Biochemist: The target is the HPr-like protein Crh from Priestia: MLIKRIMVQLPGGLQARHTALFVHKAFSFKSNILLAKDGKSANAKYIMKVMELAVKEGDEITLLTGGIDEHAAVRTLEEFLLTKHR

The starting nanobody, numbered sequentially along its chain, is: EVQLLESGGGEVQPGGSLRLSCAASGFTLSTSITSWYRQAPGKQREWVSYIVQDGTTMYAESVKGRFTISRDNAKNTLYLQMSSLRAEDTAVYYCAKYTLSPSVTIVTPSNAVWGQGTLVTVKP

Backbone model:
């Protein structure tokens, strides 16, 4: 299991379109993935739960990954969240 | 000092059930991320399940639907209820505590606090 703290740099954060892209990327991994903000968490493979976190640009979030591809999952999802141009 | 003590391991028949306990001291379970791992003979230690501060749980696919992680905050004890046990579940089971601090951006198994482990043997 990996735990990574990330400051979101994605313009507009996880809005509707960005949430759909994020969840799509999360689904490509076999690992279980949890996204946490401000003491609340969501399974990163469930779009409505991720939307409910209301992740914004400049928010600090935590990714938790567990599984055979956990390193690739953290890397890919972190790269998405740190993208400054979308 | 942070300490974790696993118990409840033993021998069990296939299809059987077992409950593991992890007594925690030196920290409060409900304010930490805690997990179960297992290590089968000759294999790498693998993640089994975790529970986070808000009580959300996640499971490895190999155990989903058979294992349940829980905690008793009054006893400061983490549990793993195992059912429908199979030969491939034979392993030493460890509990682990993960701590995030402001100065740490990534936490791995090498940064966790580990218990001593408890052996679970599912007979062939």
């Amino acid at each position: 299991m990996l735990i990574k703290r990330i400051m979101v740099q994605l313009p507009g954060g996880l809005q509707a379109r960005h949430t759909a892209l994020f969840v799509h990327k999360a689904f490509s991994f076999k690992s279980n993935i949890l996204l946490a903000k401000d003491g609340k968490s969501a399974n990163a493979k469930y779009i409505m739960k991720v939307m409910e976190l209301a992740v914004k640009e400049g928010d600090e979030i935590t990714l938790l990954t567990g599984g055979i591809d956990e390193h690739a999952a953290v890397r890919t999802l972190e790269e998405f969240l740190l993208t400054k141009h979308r | 000092e942070v300490q974790l003590l696993e118990s409840g391991g033993g021998e069990v028949q296939p299809g059987g059930s077992l409950r593991l306990s992890c007594a925690a001291s030196g920290f409060t379970l409900s304010t930490s991320i805690t997990s179960w791992y297992r290590q089968a003979p000759g294999k790498q230690r693998e993640w089994v399940s975790y529970i986070v501060q808000d009580g959300t749980t996640m499971y490895a696919e190999s155990v989903k639907g058979r294992f349940t992680i829980s905690r008793d905050n009054a006893k400061n004890t983490l549990y793993l209820q195992m059912s429908s046990l199979r030969a491939e579940d034979t392993a030493v089971y460890y509990c682990a505590k993960y701590t995030l601090s402001p100065s740490v951006t990534i936490v791995t198994p090498s940064n966790a606090v580990w218990g001593q482990g408890t052996l679970v043997t599912v007979k062939p």

Structural biologist: Each effect comes from a prediction of the interface, so structures and outcomes alike are computed, not measured.

Biochemist: What happens with leucine in place of the binder's Asp54 and serine in place of Pro109?

Structural biologist: The modelled interaction gets weaker, so the start remains the running best. In CDR2, Asp54 hydrogen-bonds to the backbone and side chain of target Ser41. Leucine cannot, and rests against target Gly39 instead. That probably explains the loss, since position 109 in CDR3 only grazes the target.

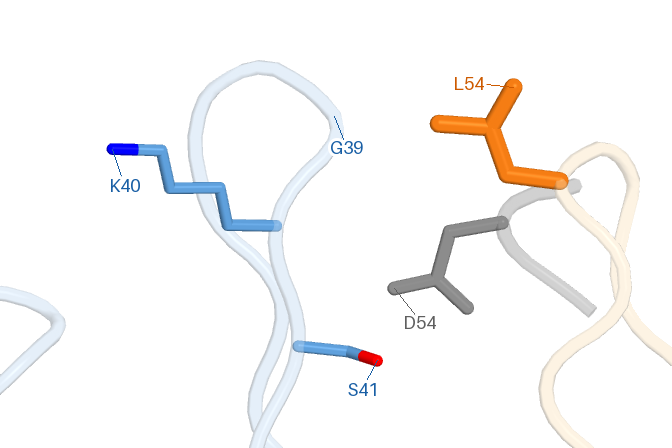
Leucine in place of Asp54 near target Gly39, Lys40 and Ser41, with the old side chain gray, the new orange and the target blue. Here and below, any dashes link polar atoms that lie close in one sampled model; some don't hold up in repeat predictions, and the text doesn't count them.

Biochemist: And methionine in place of Tyr50, with leucine in place of Ile106?

Structural biologist: This is predicted to bind better and becomes the running best. Met50 in CDR2 keeps target Met1 and Leu64 but releases Leu34, which the binder's Met58 picks up. Position 106 in CDR3 still meets target Lys4. A flexible chain may suit the hydrophobic patch better than a ring, though either mutation could be responsible.

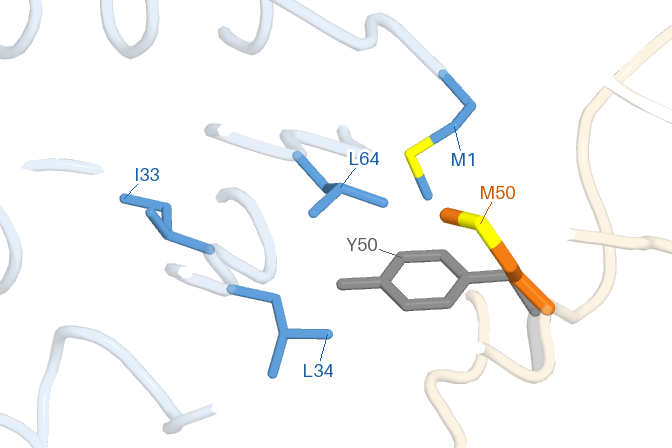
Methionine in place of Tyr50, near target Met1, Leu34 and Leu64.

Biochemist: What about alanine in place of Val104 and methionine in place of Val107?

Structural biologist: Both together are predicted to be tolerated, but are not kept. These CDR3 positions hydrogen-bond through their backbones to target Arg5 and Ile3 respectively, and both bonds survive. Met107 gains packing against target Ile3 while the binder's Leu100 loses it.

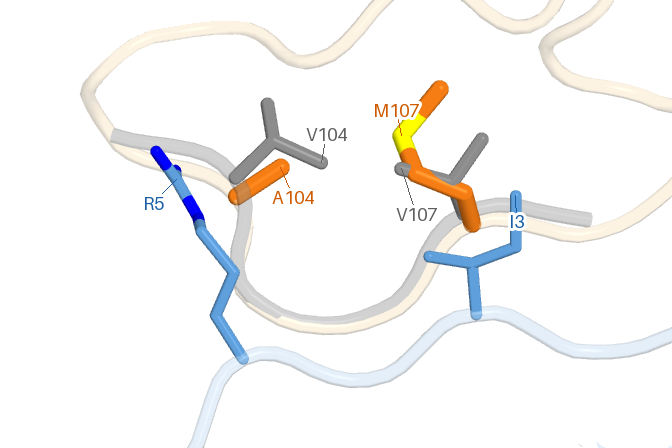
Methionine in place of Val107 and alanine in place of Val104, near target Ile3 and Arg5.

Biochemist: Isoleucine in place of Leu100?

Structural biologist: Predicted binding is about the same, so leucine stays. Isoleucine loses this CDR3 position's contact with target Ile3 and only brushes Arg5, suggesting that the contact is dispensable.

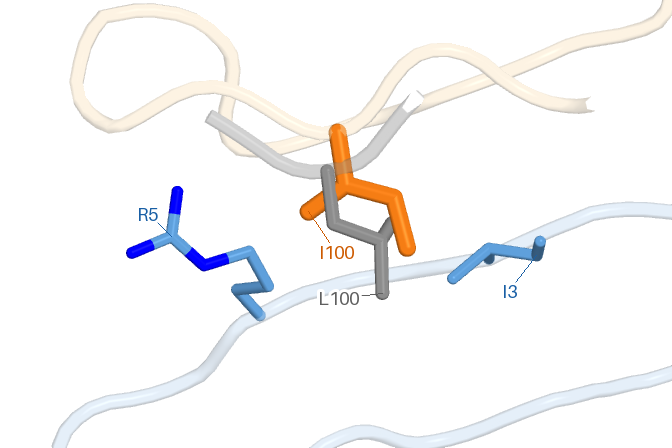
Isoleucine in place of Leu100, near target Ile3 and Arg5.

Biochemist: Next door, lysine in place of Ser101?

Structural biologist: The modelled interaction holds steady, and serine stays. The hydrogen bond to target Arg5 comes from the binder's backbone, which lysine supplies equally well.

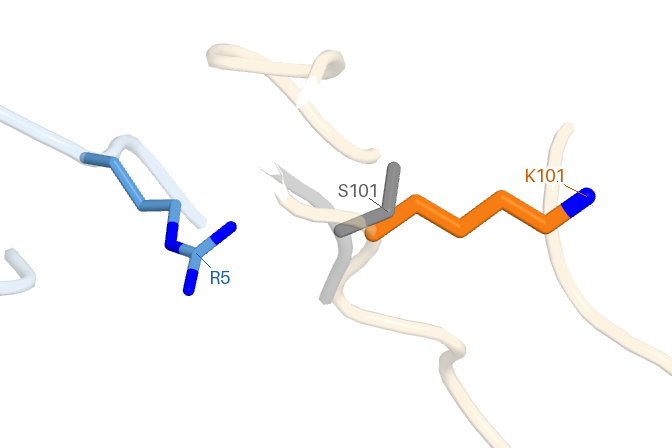
Lysine in place of Ser101, near target Arg5.

Biochemist: How does valine in place of Leu106 fare?

Structural biologist: It is predicted to be damaging and is dropped. Both residues touch target Lys4, so the contacts alone don't explain it. Perhaps the longer leucine covers more of the lysine's hydrocarbon stem.

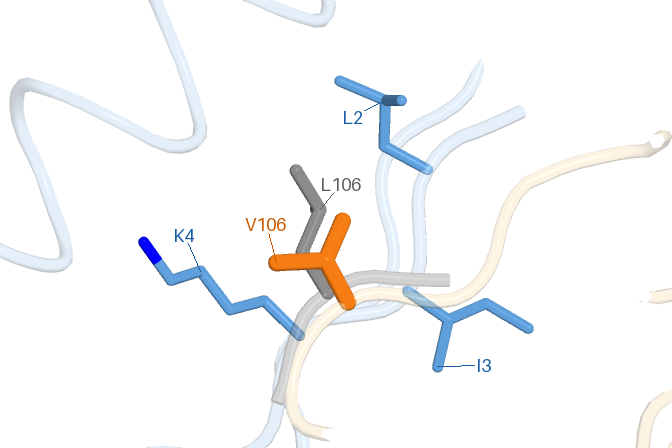
Valine in place of Leu106, near target Leu2, Ile3 and Lys4.

Biochemist: Valine in place of Ser103, with serine in place of Thr105?

Structural biologist: This CDR3 step is predicted to be neutral and is not carried forward. Position 103 hardly reaches target Arg5 either way. Ser105 preserves the main-chain hydrogen bond with that arginine and adds contact with target Lys4, without evident benefit.

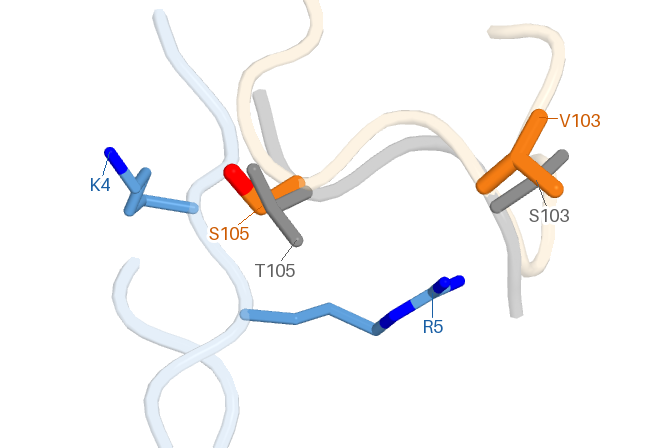
Serine in place of Thr105 and valine in place of Ser103, near target Lys4 and Arg5.

Biochemist: Threonine in place of Tyr59, and asparagine in place of Thr108?

Structural biologist: Expected binding changes little, and the running best stands. In CDR2, position 59 keeps its backbone bond to target Asn32. The more polar Asn108 loosens CDR3's contact with target Leu2, while the binder's Met58 gains one with target Leu64.

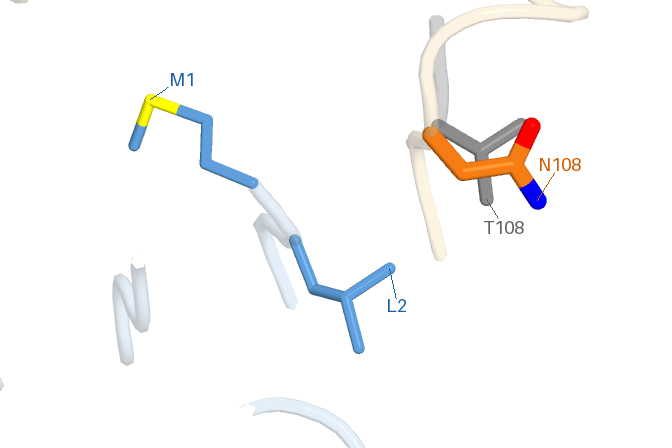
Asparagine in place of Thr108, near target Met1 and Leu2.

Biochemist: What comes of valine in place of Tyr98 and tyrosine in place of Pro102?

Structural biologist: The design is predicted to bind worse and is set aside. Tyr102 lies against target Arg5 and Ile6 and hydrogen-bonds to Glu60. However, the short Val98, earlier in CDR3, loses target Met1, and the binder's Ile33 and Trp47 lose contacts too. The gains at the loop may come at the expense of central packing.

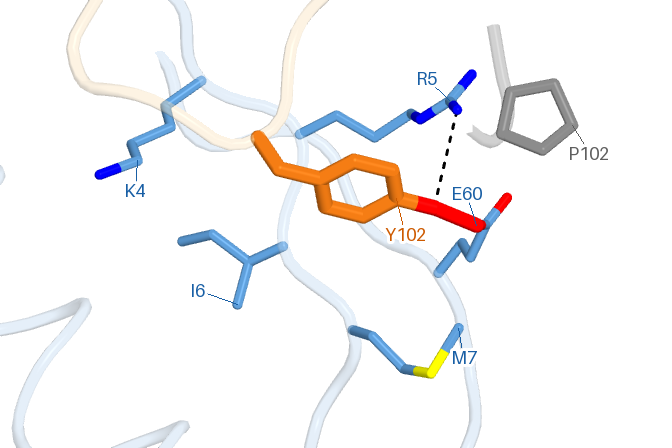
Tyrosine in place of Pro102 near target Arg5, Ile6 and Glu60, with the old binder laid onto the new pose.

Biochemist: Leucine in place of Met58, plus threonine in place of Val104?

Structural biologist: The modelled interaction weakens, so neither stays. Leu58 in CDR2 holds target Asn32 and Leu34 but loses the target's Ile33, perhaps for lack of reach. Thr104 loses the backbone bond to target Arg5. Either loss could matter.

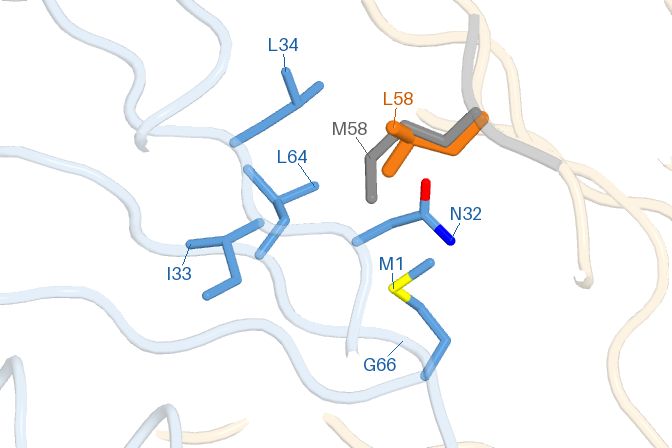
Leucine in place of Met58, near target Asn32, Ile33 and Leu34.

Biochemist: Arginine in place of Ser103?

Structural biologist: It is predicted to be tolerated, without displacing the running best. Like serine, it only skims target Arg5, which may be why the like charges cost nothing apparent.

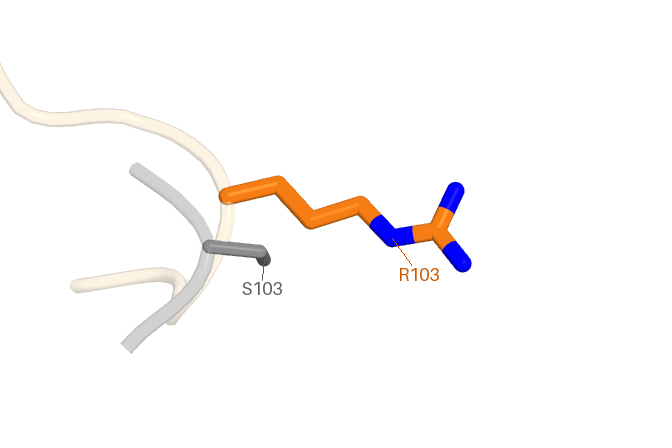
Arginine in place of Ser103, with no target residue close enough to draw.

Biochemist: Tryptophan in place of Thr105, and phenylalanine in place of Pro109?

Structural biologist: The pair is predicted to be damaging and is discarded. Trp105 keeps its backbone bond and adds packing against target Arg5 and Ile6, while Phe109 finds no lasting partner. The binder's Leu100 and Thr108 lose target Ile3 and Leu2 respectively, so the added bulk may unsettle CDR3.

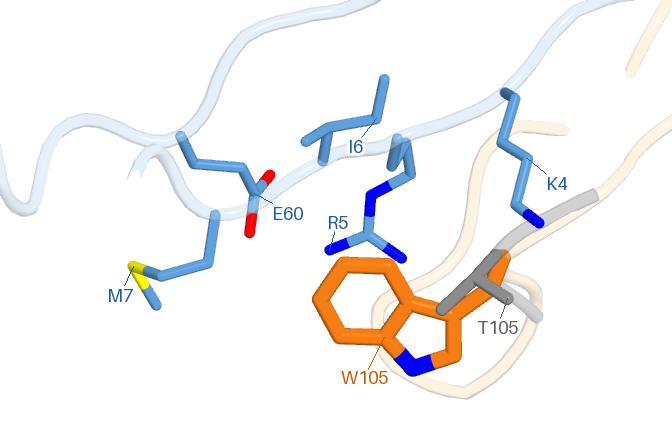
Tryptophan in place of Thr105, near target Lys4, Arg5 and Ile6.

Biochemist: What about glutamate in place of Leu106, with tyrosine in place of Thr108?

Structural biologist: The modelled interaction gets weaker, and both are dropped. Glu106 adds a salt bridge to target Lys4 and Tyr108 still meets target Leu2, but the binder's Pro102 loses its backbone bond to target Arg5. The ion pair may not repay the cost of shedding water, though tyrosine could also be responsible.

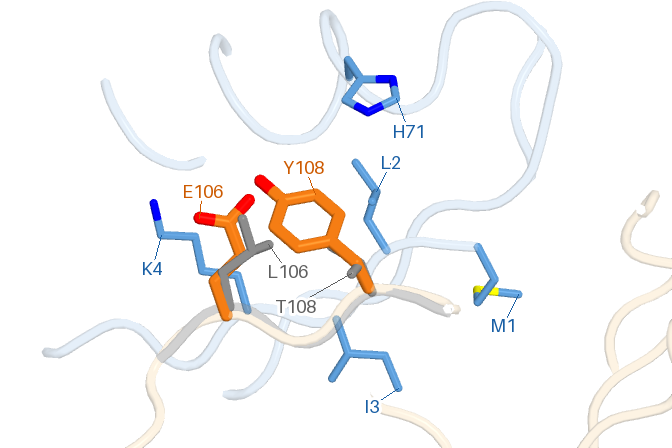
Glutamate in place of Leu106 and tyrosine in place of Thr108, near target Leu2 and Lys4.

Biochemist: Tryptophan in place of Leu100?

Structural biologist: Predicted binding stays level, and leucine remains. The ring extends the contact from target Ile3 to Arg5, but binder residues 101, 102 and 104 lose their backbone bonds to that arginine. The effects may cancel.

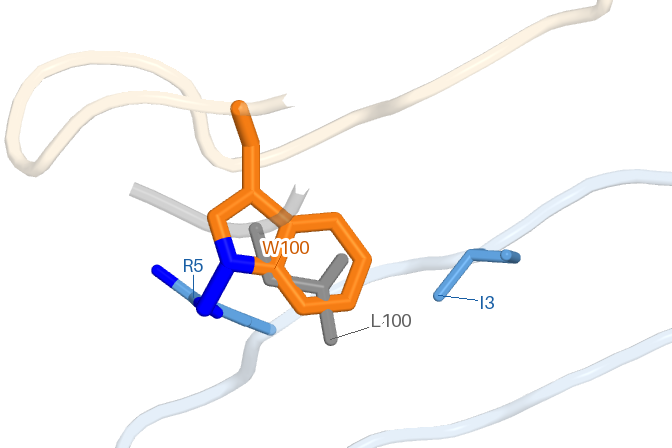
Tryptophan in place of Leu100, near target Ile3 and Arg5.

Biochemist: Proline in place of Gln53, and methionine in place of Tyr98?

Structural biologist: This step is predicted to be advantageous and gives a new running best. Position 53 in CDR2 has no stable target contact before or after, and Met98 keeps target Ile3 while giving up Met1. The contacts don't explain the gain or show which mutation supplies it.

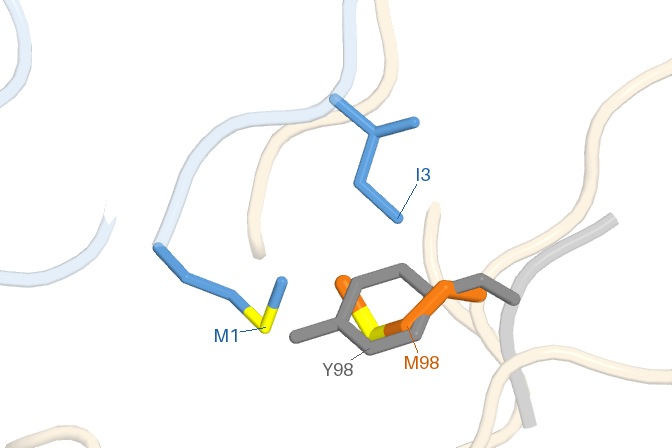
Methionine in place of Tyr98, near target Met1 and Ile3.

Biochemist: Isoleucine in place of Met50?

Structural biologist: The modelled interaction gets stronger, so isoleucine is carried forward. It keeps target Met1 but no longer reaches Leu34 or Leu64, while the binder's Leu100 gains target Thr62. A compact hydrophobic residue may let the surrounding surfaces settle together.

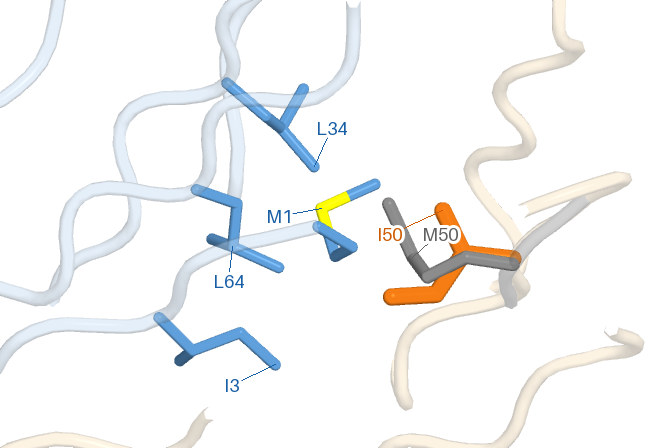
Isoleucine in place of Met50, near target Met1, Leu34 and Leu64.

Biochemist: Tyrosine in place of Met98, with valine in place of Thr99?

Structural biologist: That is predicted to bind worse and is not kept. Tyr98 regains target Met1, but the binder's Leu100 loses target Thr62, and position 99 makes no steady contact either way. This fits a preference for methionine at 98 without isolating it.

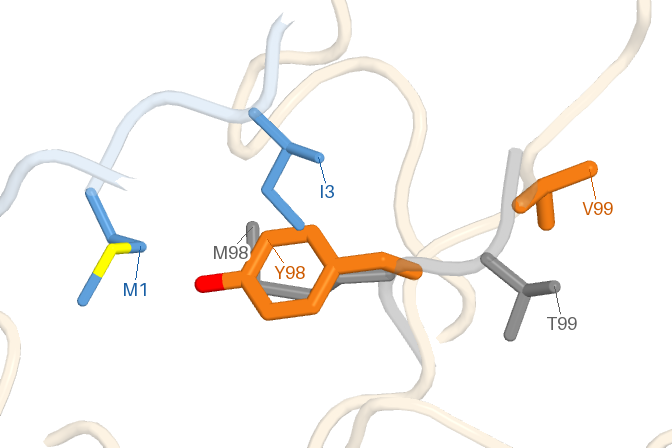
Tyrosine in place of Met98 and valine in place of Thr99, near target Met1 and Ile3.

Biochemist: Tyrosine in place of Ile50, and glycine in place of Leu100?

Structural biologist: Together they weaken the modelled interaction, leaving the running best unchanged. Tyr50 recovers target Leu34 and Leu64, but glycine, lacking a side chain, gives up target Ile3, Arg5 and Thr62. Bulk at 50, lost packing or a floppier CDR3 could each contribute.

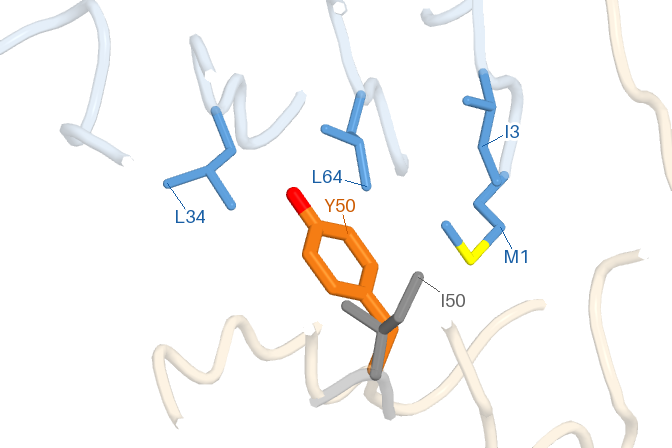
Tyrosine in place of Ile50, near target Met1, Leu34 and Leu64.

Biochemist: Which design is best overall?

Structural biologist: The one carrying Ile50, Pro53, Met98 and Leu106, which is predicted to bind far better than the start: EVQLLESGGGEVQPGGSLRLSCAASGFTLSTSITSWYRQAPGKQREWVSIIVPDGTTMYAESVKGRFTISRDNAKNTLYLQMSSLRAEDTAVYYCAKMTLSPSVTLVTPSNAVWGQGTLVTVKP

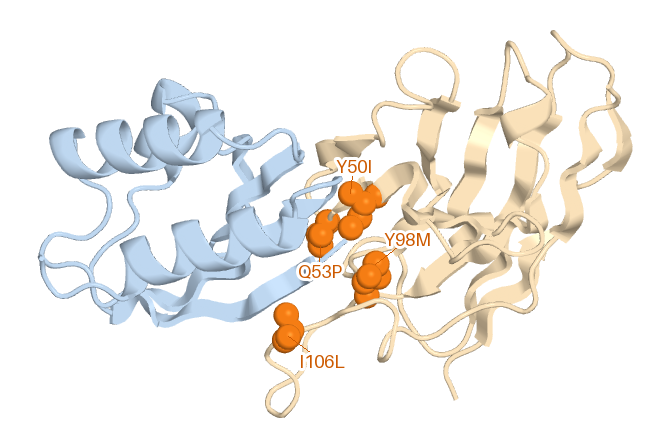
The final complex, with the target pale blue, the binder pale orange and the side chains that differ from the start as orange spheres.

Biochemist: So what does this target want from a binder?

Structural biologist: The predictions favor a CDR3 running along the target's first strand, with binder Thr105 and Val107 pairing backbone to backbone with target Arg5 and Ile3. Alongside, binder Ile33, Trp47, Ile50, Val52, Met58 and Met98 cover the hydrophobic face formed by target Met1, Ile3, Leu34 and Leu64, while binder Asp54 and Thr56 offer polar partners to target Ser41.

The clearest preferences in the binder, from single mutations, are isoleucine over methionine at 50 and leucine over valine at 106. Paired mutations point less firmly to methionine at 58 and 98 and aspartate at 54. Positions 101 and 103 accept quite different side chains, and 100 accepts several large hydrophobic ones.

The predictions discourage tyrosine at 50 or 98, large aromatics at 102, 105 or 109, glutamate at 106 and glycine at 100, though each of these is seen only alongside another mutation. Above all, they favor side chains that fit with their neighbors, because an added contact often accompanies weaker predicted binding when others nearby are lost.